Interviewer: What surface of the target does the binder cover?

Designer: Mostly strands and neighbouring loops of a PqqD family protein from Streptomyces, where hydrophobic and charged side chains lie together. Every structure and binding outcome here is a computed prediction, with no assay behind it.

Interviewer: The target sequence is: MFYRISEDLVWIAEEGEVRMYDAASGEFRTLNSTAAEVWPLLAEGATTEAICTEMARRYAPEDPDWGAQVAQDVRTFLAGLAEEGIVTEEEQSVAAEGAS

The starting minibinder is: QKYATLKEFVKYLLEDDEEELKAAAKEFAKASPYEEVAKTIEAYGKELGVKVRADQAKAGNFVLLVISADNGNSFDFVFERDGDEAELIAMEKR

Predicted starting complex, target first:
């Protein structure tokens, strides 16, 4: 599972934040803190599981309980973006070539 | 004409003059190519001895321009392109 960014979204990632405009809704949005670190991973096409693993690695490398909490916060954040139409949850398909 | 507007844009940015800033953005949006506007704004800030950060991104026909001055004033602008024309469609002070 991964998230595809809306074609109507334009964004700029800067140090510690992501500035966004959603042309479909006409709304600006700013991601900060941990959300601003999640977004580039999503934009590169990482799966939800890979994003959760990487964020847990960054913030809780030696604490499994905290790592699980980080992963849950990531999942909640991504689901919220999907509810707003900023991203769409996609399922990876298995292809004969295996790339994608 | 567009050079004068961009110099005034930096002035309005520093003064936090949102009404004039919006008017200036509308005027330079009529002049192509706005794709280099971020670099031009930074250069004018430098000439005035003020550090201005500007960055822009595109998605389809939409251009997001984010601009901040070292005095804390910061604005986001959105332009919609239609061929050789552009229009300011949204602006937000941060």
């Amino acid at each position: 599972m991964f998230y595809r960014i809306s074609e109507d979204l334009v964004w700029i990632a800067e140090e510690g934040e992501v500035r966004m405009y959603d042309a479909a809704s006409g709304e600006f949005r700013t991601l900060n803190s941990t959300a601003a670190e999640v977004w580039p991973l999503l934009a590169e096409g990482a799966t939800t599981e890979a994003i959760c693993t990487e964020m847990a690695r960054r913030y809780a490398p030696e604490d499994p309980d905290w790592g699980a909490q980080v992963a849950q916060d990531v999942r909640t954040f991504l689901a919220g973006l999907a509810e707003e139409g900023i991203v769409t949850e996609e399922e990876q398909s298995v292809a004969a070539e295996g790339a994608s | 004409q567009k050079y004068a507007t961009l110099k005034e844009f930096v002035k309005y940015l520093l003064e936090d003059d949102e009404e004039e800033l919006k008017a200036a953005a509308k005027e330079f949006a009529k002049a192509s190519p706005y794709e280099e506007v971020a670099k031009t704004i930074e250069a004018y800030g430098k000439e005035l001895g003020v550090k201005v950060r500007a960055d822009q991104a595109k998605a389809g026909n939409f251009v997001l321009l984010v601009i901040s001055a070292d005095n804390g004033n910061s604005f986001d602008f959105v332009f919609e392109r239609d061929g050789d024309e552009a229009e300011l469609i949204a602006m937000e002070k941060r």

Each round changes the best design so far, the parent. Going by predicted affinity, is L64F worth synthesizing?

Designer: No, it is predicted to bind worse. Leu64, on the binder's second strand, rests against the target's Val10, Trp11 and Ile12. Phenylalanine also reaches Arg19, Met20, Tyr21 and Phe28, but touching more need not mean fitting better. The ring may crowd the site.

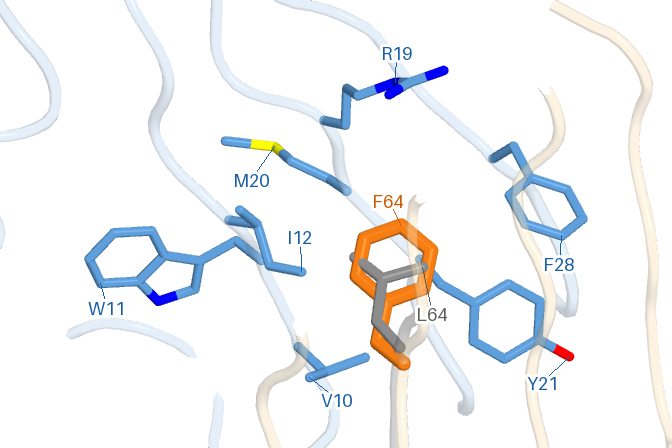
L64F near target Val10, Ile12 and Tyr21, with the old side chain gray, the new one orange and target residues blue. Only one of the repeated predictions is pictured each time, with dashes for its possible hydrogen bonds; some don't hold up in repeat predictions, and the text doesn't count them.

Interviewer: After L64W and E92L, how well is it predicted to bind?

Designer: Probably far less well. Tryptophan spreads much as phenylalanine does but loses target Trp11, and binder Asp55 leaves target Ile12. Leu92 keeps glutamate's contact with target Phe28. I suspect bulk at 64, though the changes aren't separated.

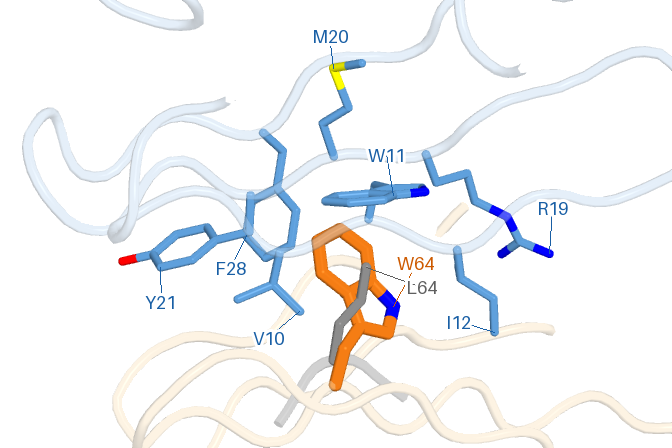
L64W among target Val10, Trp11, Ile12 and Phe28.

Interviewer: Could D55F with R94Q boost predicted binding?

Designer: Yes, it likely does, and this becomes the parent. On the first strand, Asp55 sits near the target's similarly negative Glu14. Phenylalanine lies against Ile12, Glu14 and Glu15, while binder Arg53 gains a salt bridge to Glu15. At the binder's tail, glutamine keeps arginine's hydrogen bond to target Thr30 without putting positive charge beside Arg19. Both changes plausibly relieve repulsion.

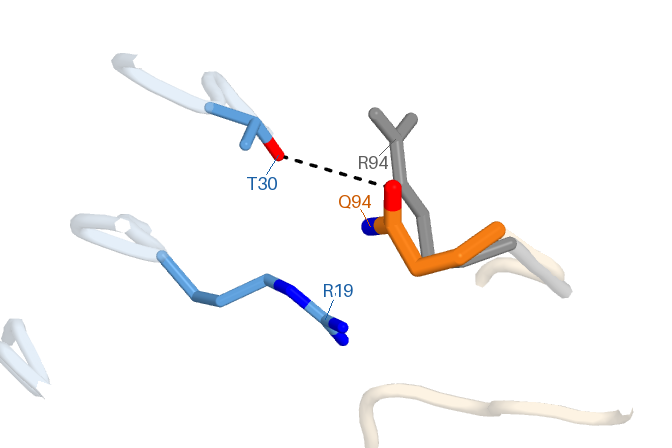
R94Q beside target Arg19 and Thr30.

Interviewer: How do D76F and I89V affect the computed favourability of binding?

Designer: It drops sharply in the prediction. Asp76, on the third strand, forms a salt bridge with target Arg19. Phenylalanine touches that arginine but cannot balance its charge. The shorter Val89 also loses target Tyr21, so either loss could matter.

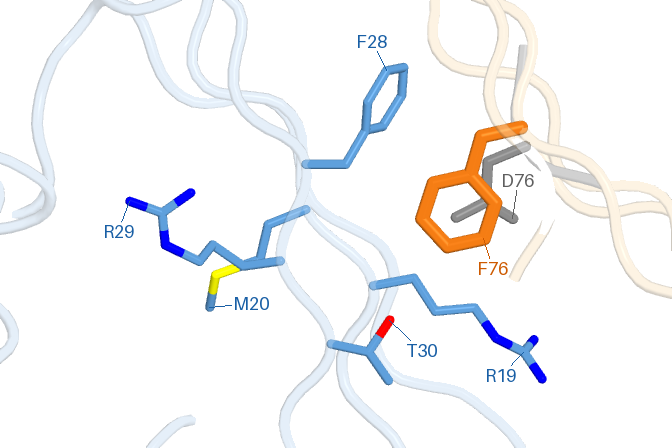
D76F near target Arg19 and Phe28.

Interviewer: Is a variant with A57V and A59Y worth making?

Designer: No, it is expected to bind much worse. These first-strand positions still touch target Ile12 and Val10 respectively, so the contacts don't explain it. There may be little room beyond an alanine's methyl group.

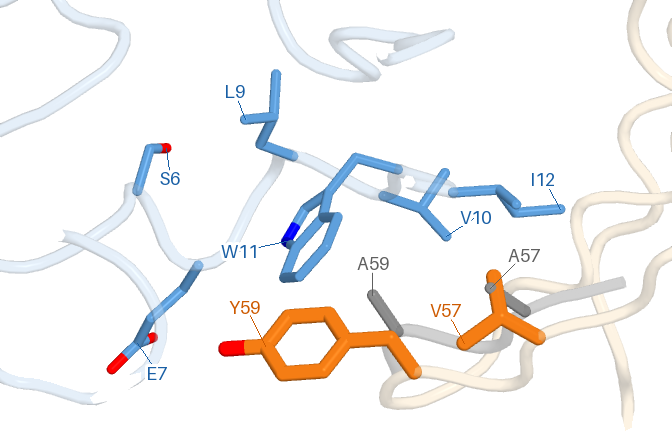
A57V and A59Y along target Val10, Trp11 and Ile12.

Interviewer: How is it expected to bind after V66Y and M91L?

Designer: Probably less well. Val66, on the second strand, touches target Ile12 and Arg19. Tyrosine hydrogen-bonds to Arg19 but gives up Ile12, and binder Ser74 loses its own bond to Arg19, which looks a poor trade. Position 91 only grazes target Phe28 either way.

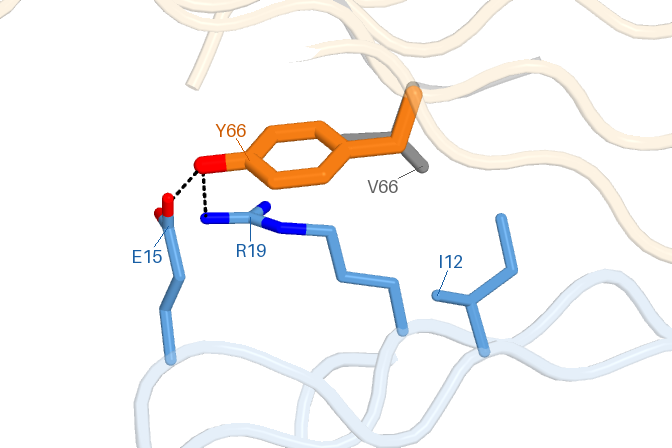
V66Y near target Ile12 and Arg19.

Interviewer: Could F55K and A90I strengthen the modelled binding?

Designer: No, they likely weaken it. Lysine might seem suited to the target's glutamates, but it forms no salt bridge and loses Glu15. On the fourth strand, Ala90 touches target Tyr21 and Phe28, whereas isoleucine keeps only Tyr21. Either change could be responsible.

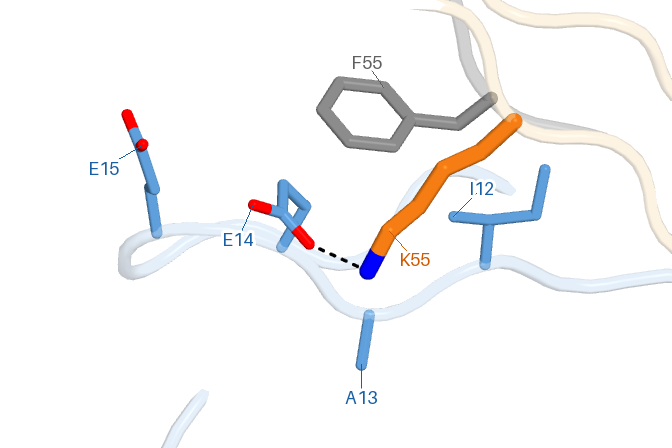
F55K beside target Ile12, Glu14 and Glu15.

Interviewer: What do K58P and A59Y do to the computed favourability of binding?

Designer: It is predicted to fall steeply. Pro58 meets target Trp11, Tyr59 contacts Glu7 instead of Val10, and binder Ala57 loses target Ile12. Proline lacks a backbone amide hydrogen and suits strands poorly, so it may distort this one, though tyrosine could also contribute.

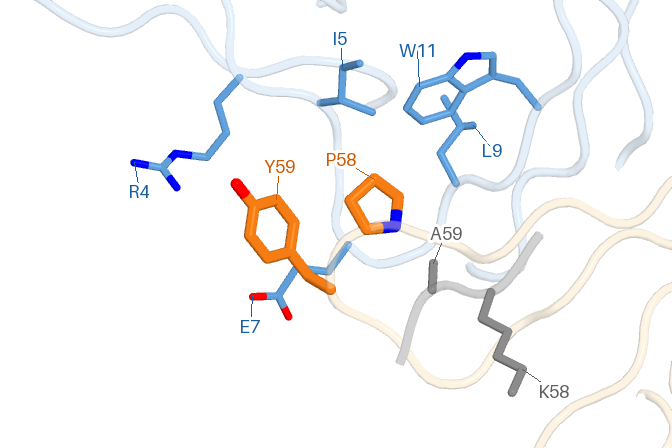
K58P and A59Y near target Glu7 and Trp11, with the old binder laid onto the new pose.

Interviewer: Is V66Q worth synthesizing?

Designer: No, it is predicted to bind far worse. Glutamine stays against target Arg19 but loses Ile12, as tyrosine does. With this change made alone, the case for a compact hydrophobic residue here is stronger.

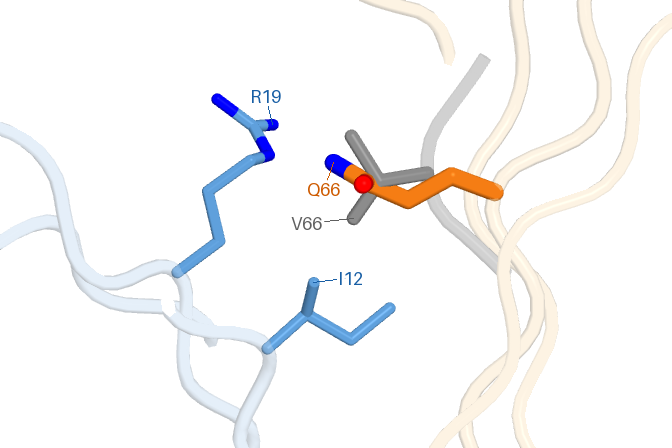
V66Q near target Ile12 and Arg19.

Interviewer: After A59I and D76E, how well is it predicted to bind?

Designer: Probably less well than the parent. Ile59 adds target Trp11 to Val10, and Glu76 keeps the salt bridge, but binder Gln94 no longer rests on target Arg19. The longer acid may disturb that cluster, or isoleucine may be too large.

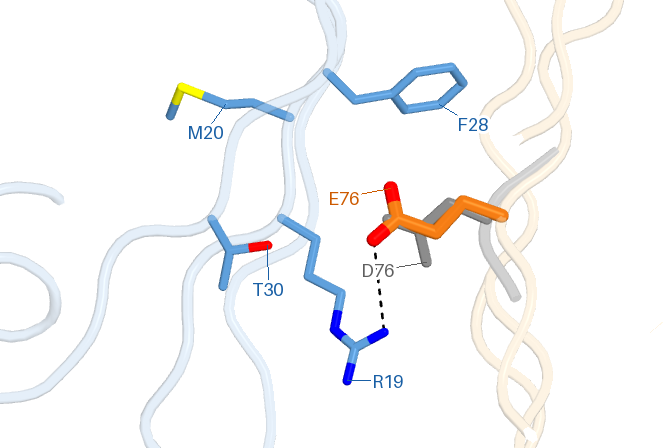
D76E near target Arg19 and Phe28.

Interviewer: Could L64F boost predicted binding in the current parent?

Designer: No, it likely reduces it greatly. The ring again reaches beyond leucine's partners to target Arg19, Met20, Tyr21 and Phe28. The improved parent seems no more able to accommodate it.

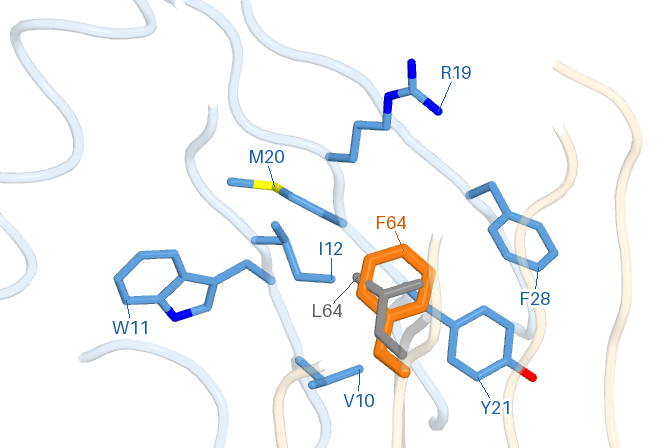
L64F among target Val10, Ile12, Met20 and Tyr21.

Interviewer: How does F62I affect the computed favourability of binding?

Designer: It goes up in the prediction, giving a new parent. Phe62, on the second strand, touches target Ala23. Isoleucine keeps that and adds Tyr21. Its smaller, branched side chain suits a strand and may nestle closer than the flat ring.

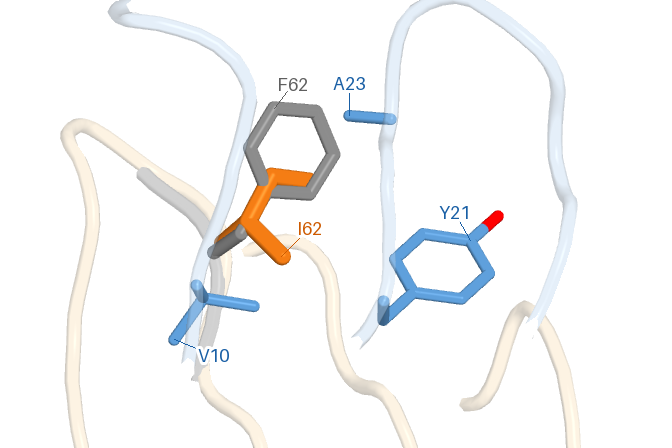
F62I beside target Tyr21 and Ala23.

Interviewer: Are K58E and K93R worth making together?

Designer: No, the pair is expected to weaken binding. Position 58 only brushes target Val10 before and after, and 93 has no lasting target contact. The contacts offer no explanation.

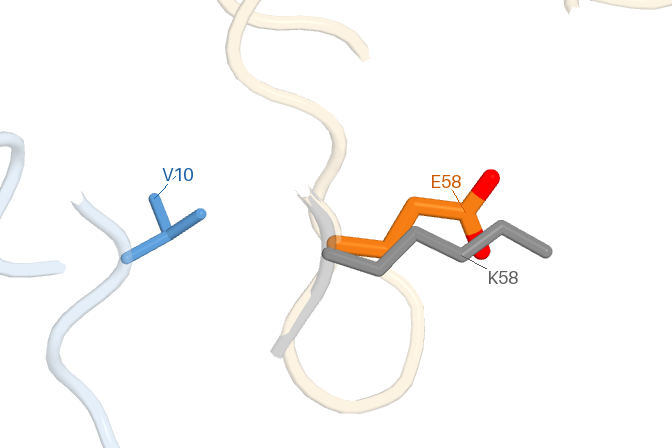
K58E near target Val10.

Interviewer: How well is it expected to bind after A90G?

Designer: Probably less well. Glycine loses target Tyr21 and scarcely reaches Phe28. Alanine's methyl group seems to fill a useful space against those rings, and glycine may also loosen the strand.

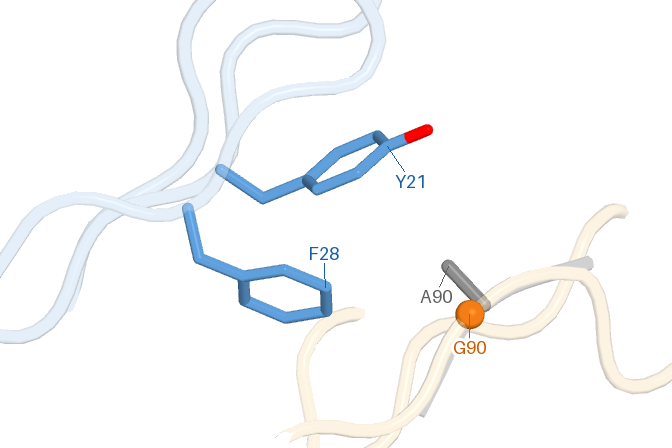
A90G beside target Tyr21 and Phe28.

Interviewer: Could A57L tighten the modelled binding?

Designer: No, it likely weakens it severely. Leucine contacts target Val10 instead of Ile12, while binder Ala59 loses Val10 and Ile62 loses target Ala23. Despite a new salt bridge from binder Arg53 to target Glu14, the extra bulk appears to shift the binder out of place.

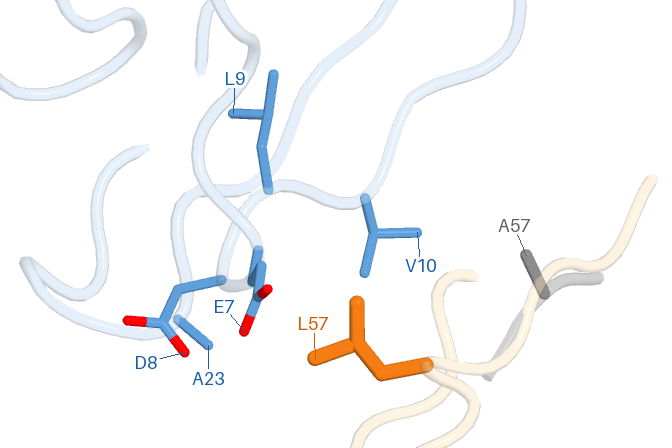
A57L near target Val10 and Ala23, with the old binder laid onto the new pose.

Interviewer: How do Y3E and E85S affect the computed favourability of binding?

Designer: The prediction is that it goes down. Neither position, on the first helix and fourth strand respectively, holds a contact with the target before or after. An effect on the binder's own fold is only a guess.

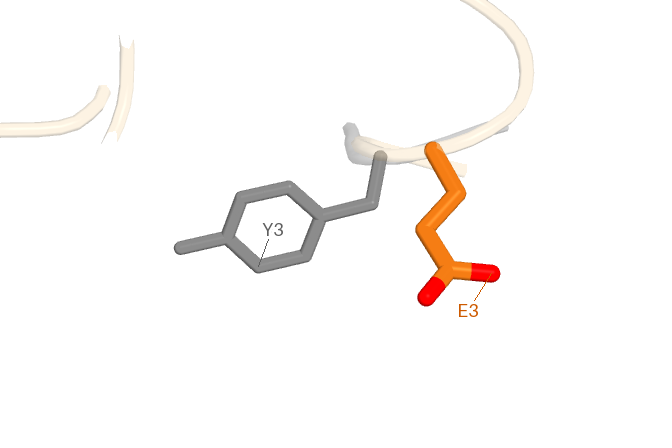
Y3E, with no target residue close enough to draw.

Interviewer: Is A57K worth synthesizing?

Designer: No, it is predicted to bind worse. Lysine keeps target Ile12 and adds Val10, but brings a charge to a hydrophobic patch. As with valine and leucine, size may be the problem, though lysine's flexibility may soften the cost.

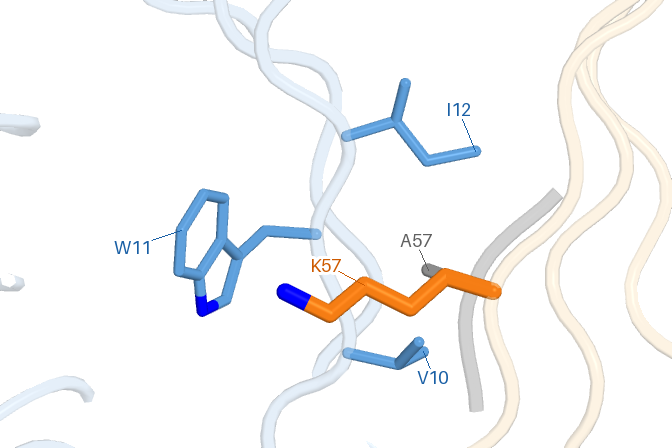
A57K against target Val10, Trp11 and Ile12.

Interviewer: And how well is it predicted to bind after Q94R?

Designer: Probably less well. Arginine keeps the hydrogen bond to target Thr30 but restores positive charge beside Arg19. This reversal isolates position 94 and supports the idea that glutamine helps by avoiding repulsion.

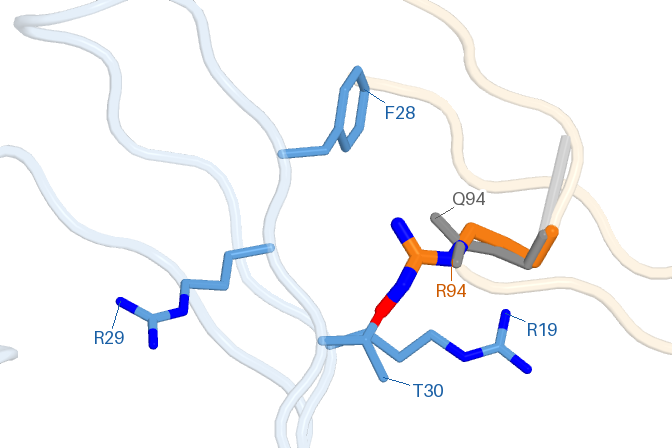
Q94R beside target Arg19 and Thr30.

Interviewer: Which design comes out best overall?

Designer: The one carrying D55F, F62I and R94Q. It is predicted to bind far better than the start, with a confidently modelled interface.

Its sequence is: QKYATLKEFVKYLLEDDEEELKAAAKEFAKASPYEEVAKTIEAYGKELGVKVRAFQAKAGNIVLLVISADNGNSFDFVFERDGDEAELIAMEKQ

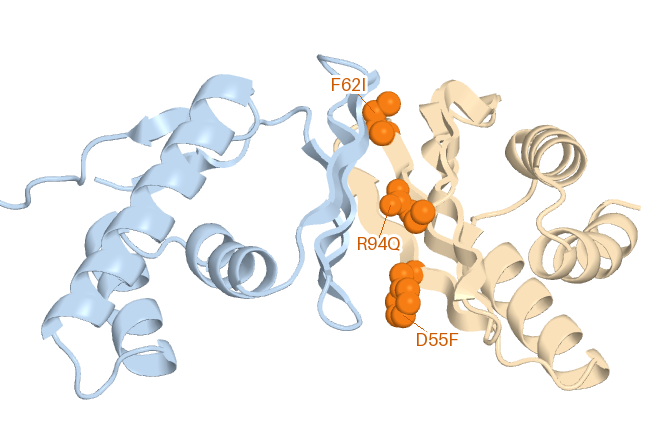
The final complex, target pale blue and binder pale orange, with side chains changed from the start as orange spheres.

Interviewer: So what does this target want from a binder?

Designer: The predictions favor a close-fitting sheet of modest hydrophobic side chains. Over the target's Val10 to Ile12, that means alanine at 57 and 59, leucine at 64 and valine at 66. Around target Tyr21 and Phe28, it means Ile62, Val78 and Ala90.

Near target Arg19, they favor Asp76 for a salt bridge, Ser74 for a hydrogen bond and neutral Gln94, which also bonds to Thr30. By target Glu14 and Glu15, the best design has Phe55 and Arg53, although phenylalanine's benefit is never isolated.

They argue against rings at 64, larger residues at 57, polar residues at 66, glycine at 90 and like charges facing each other. Extra contacts alone are a poor guide to predicted binding on this surface.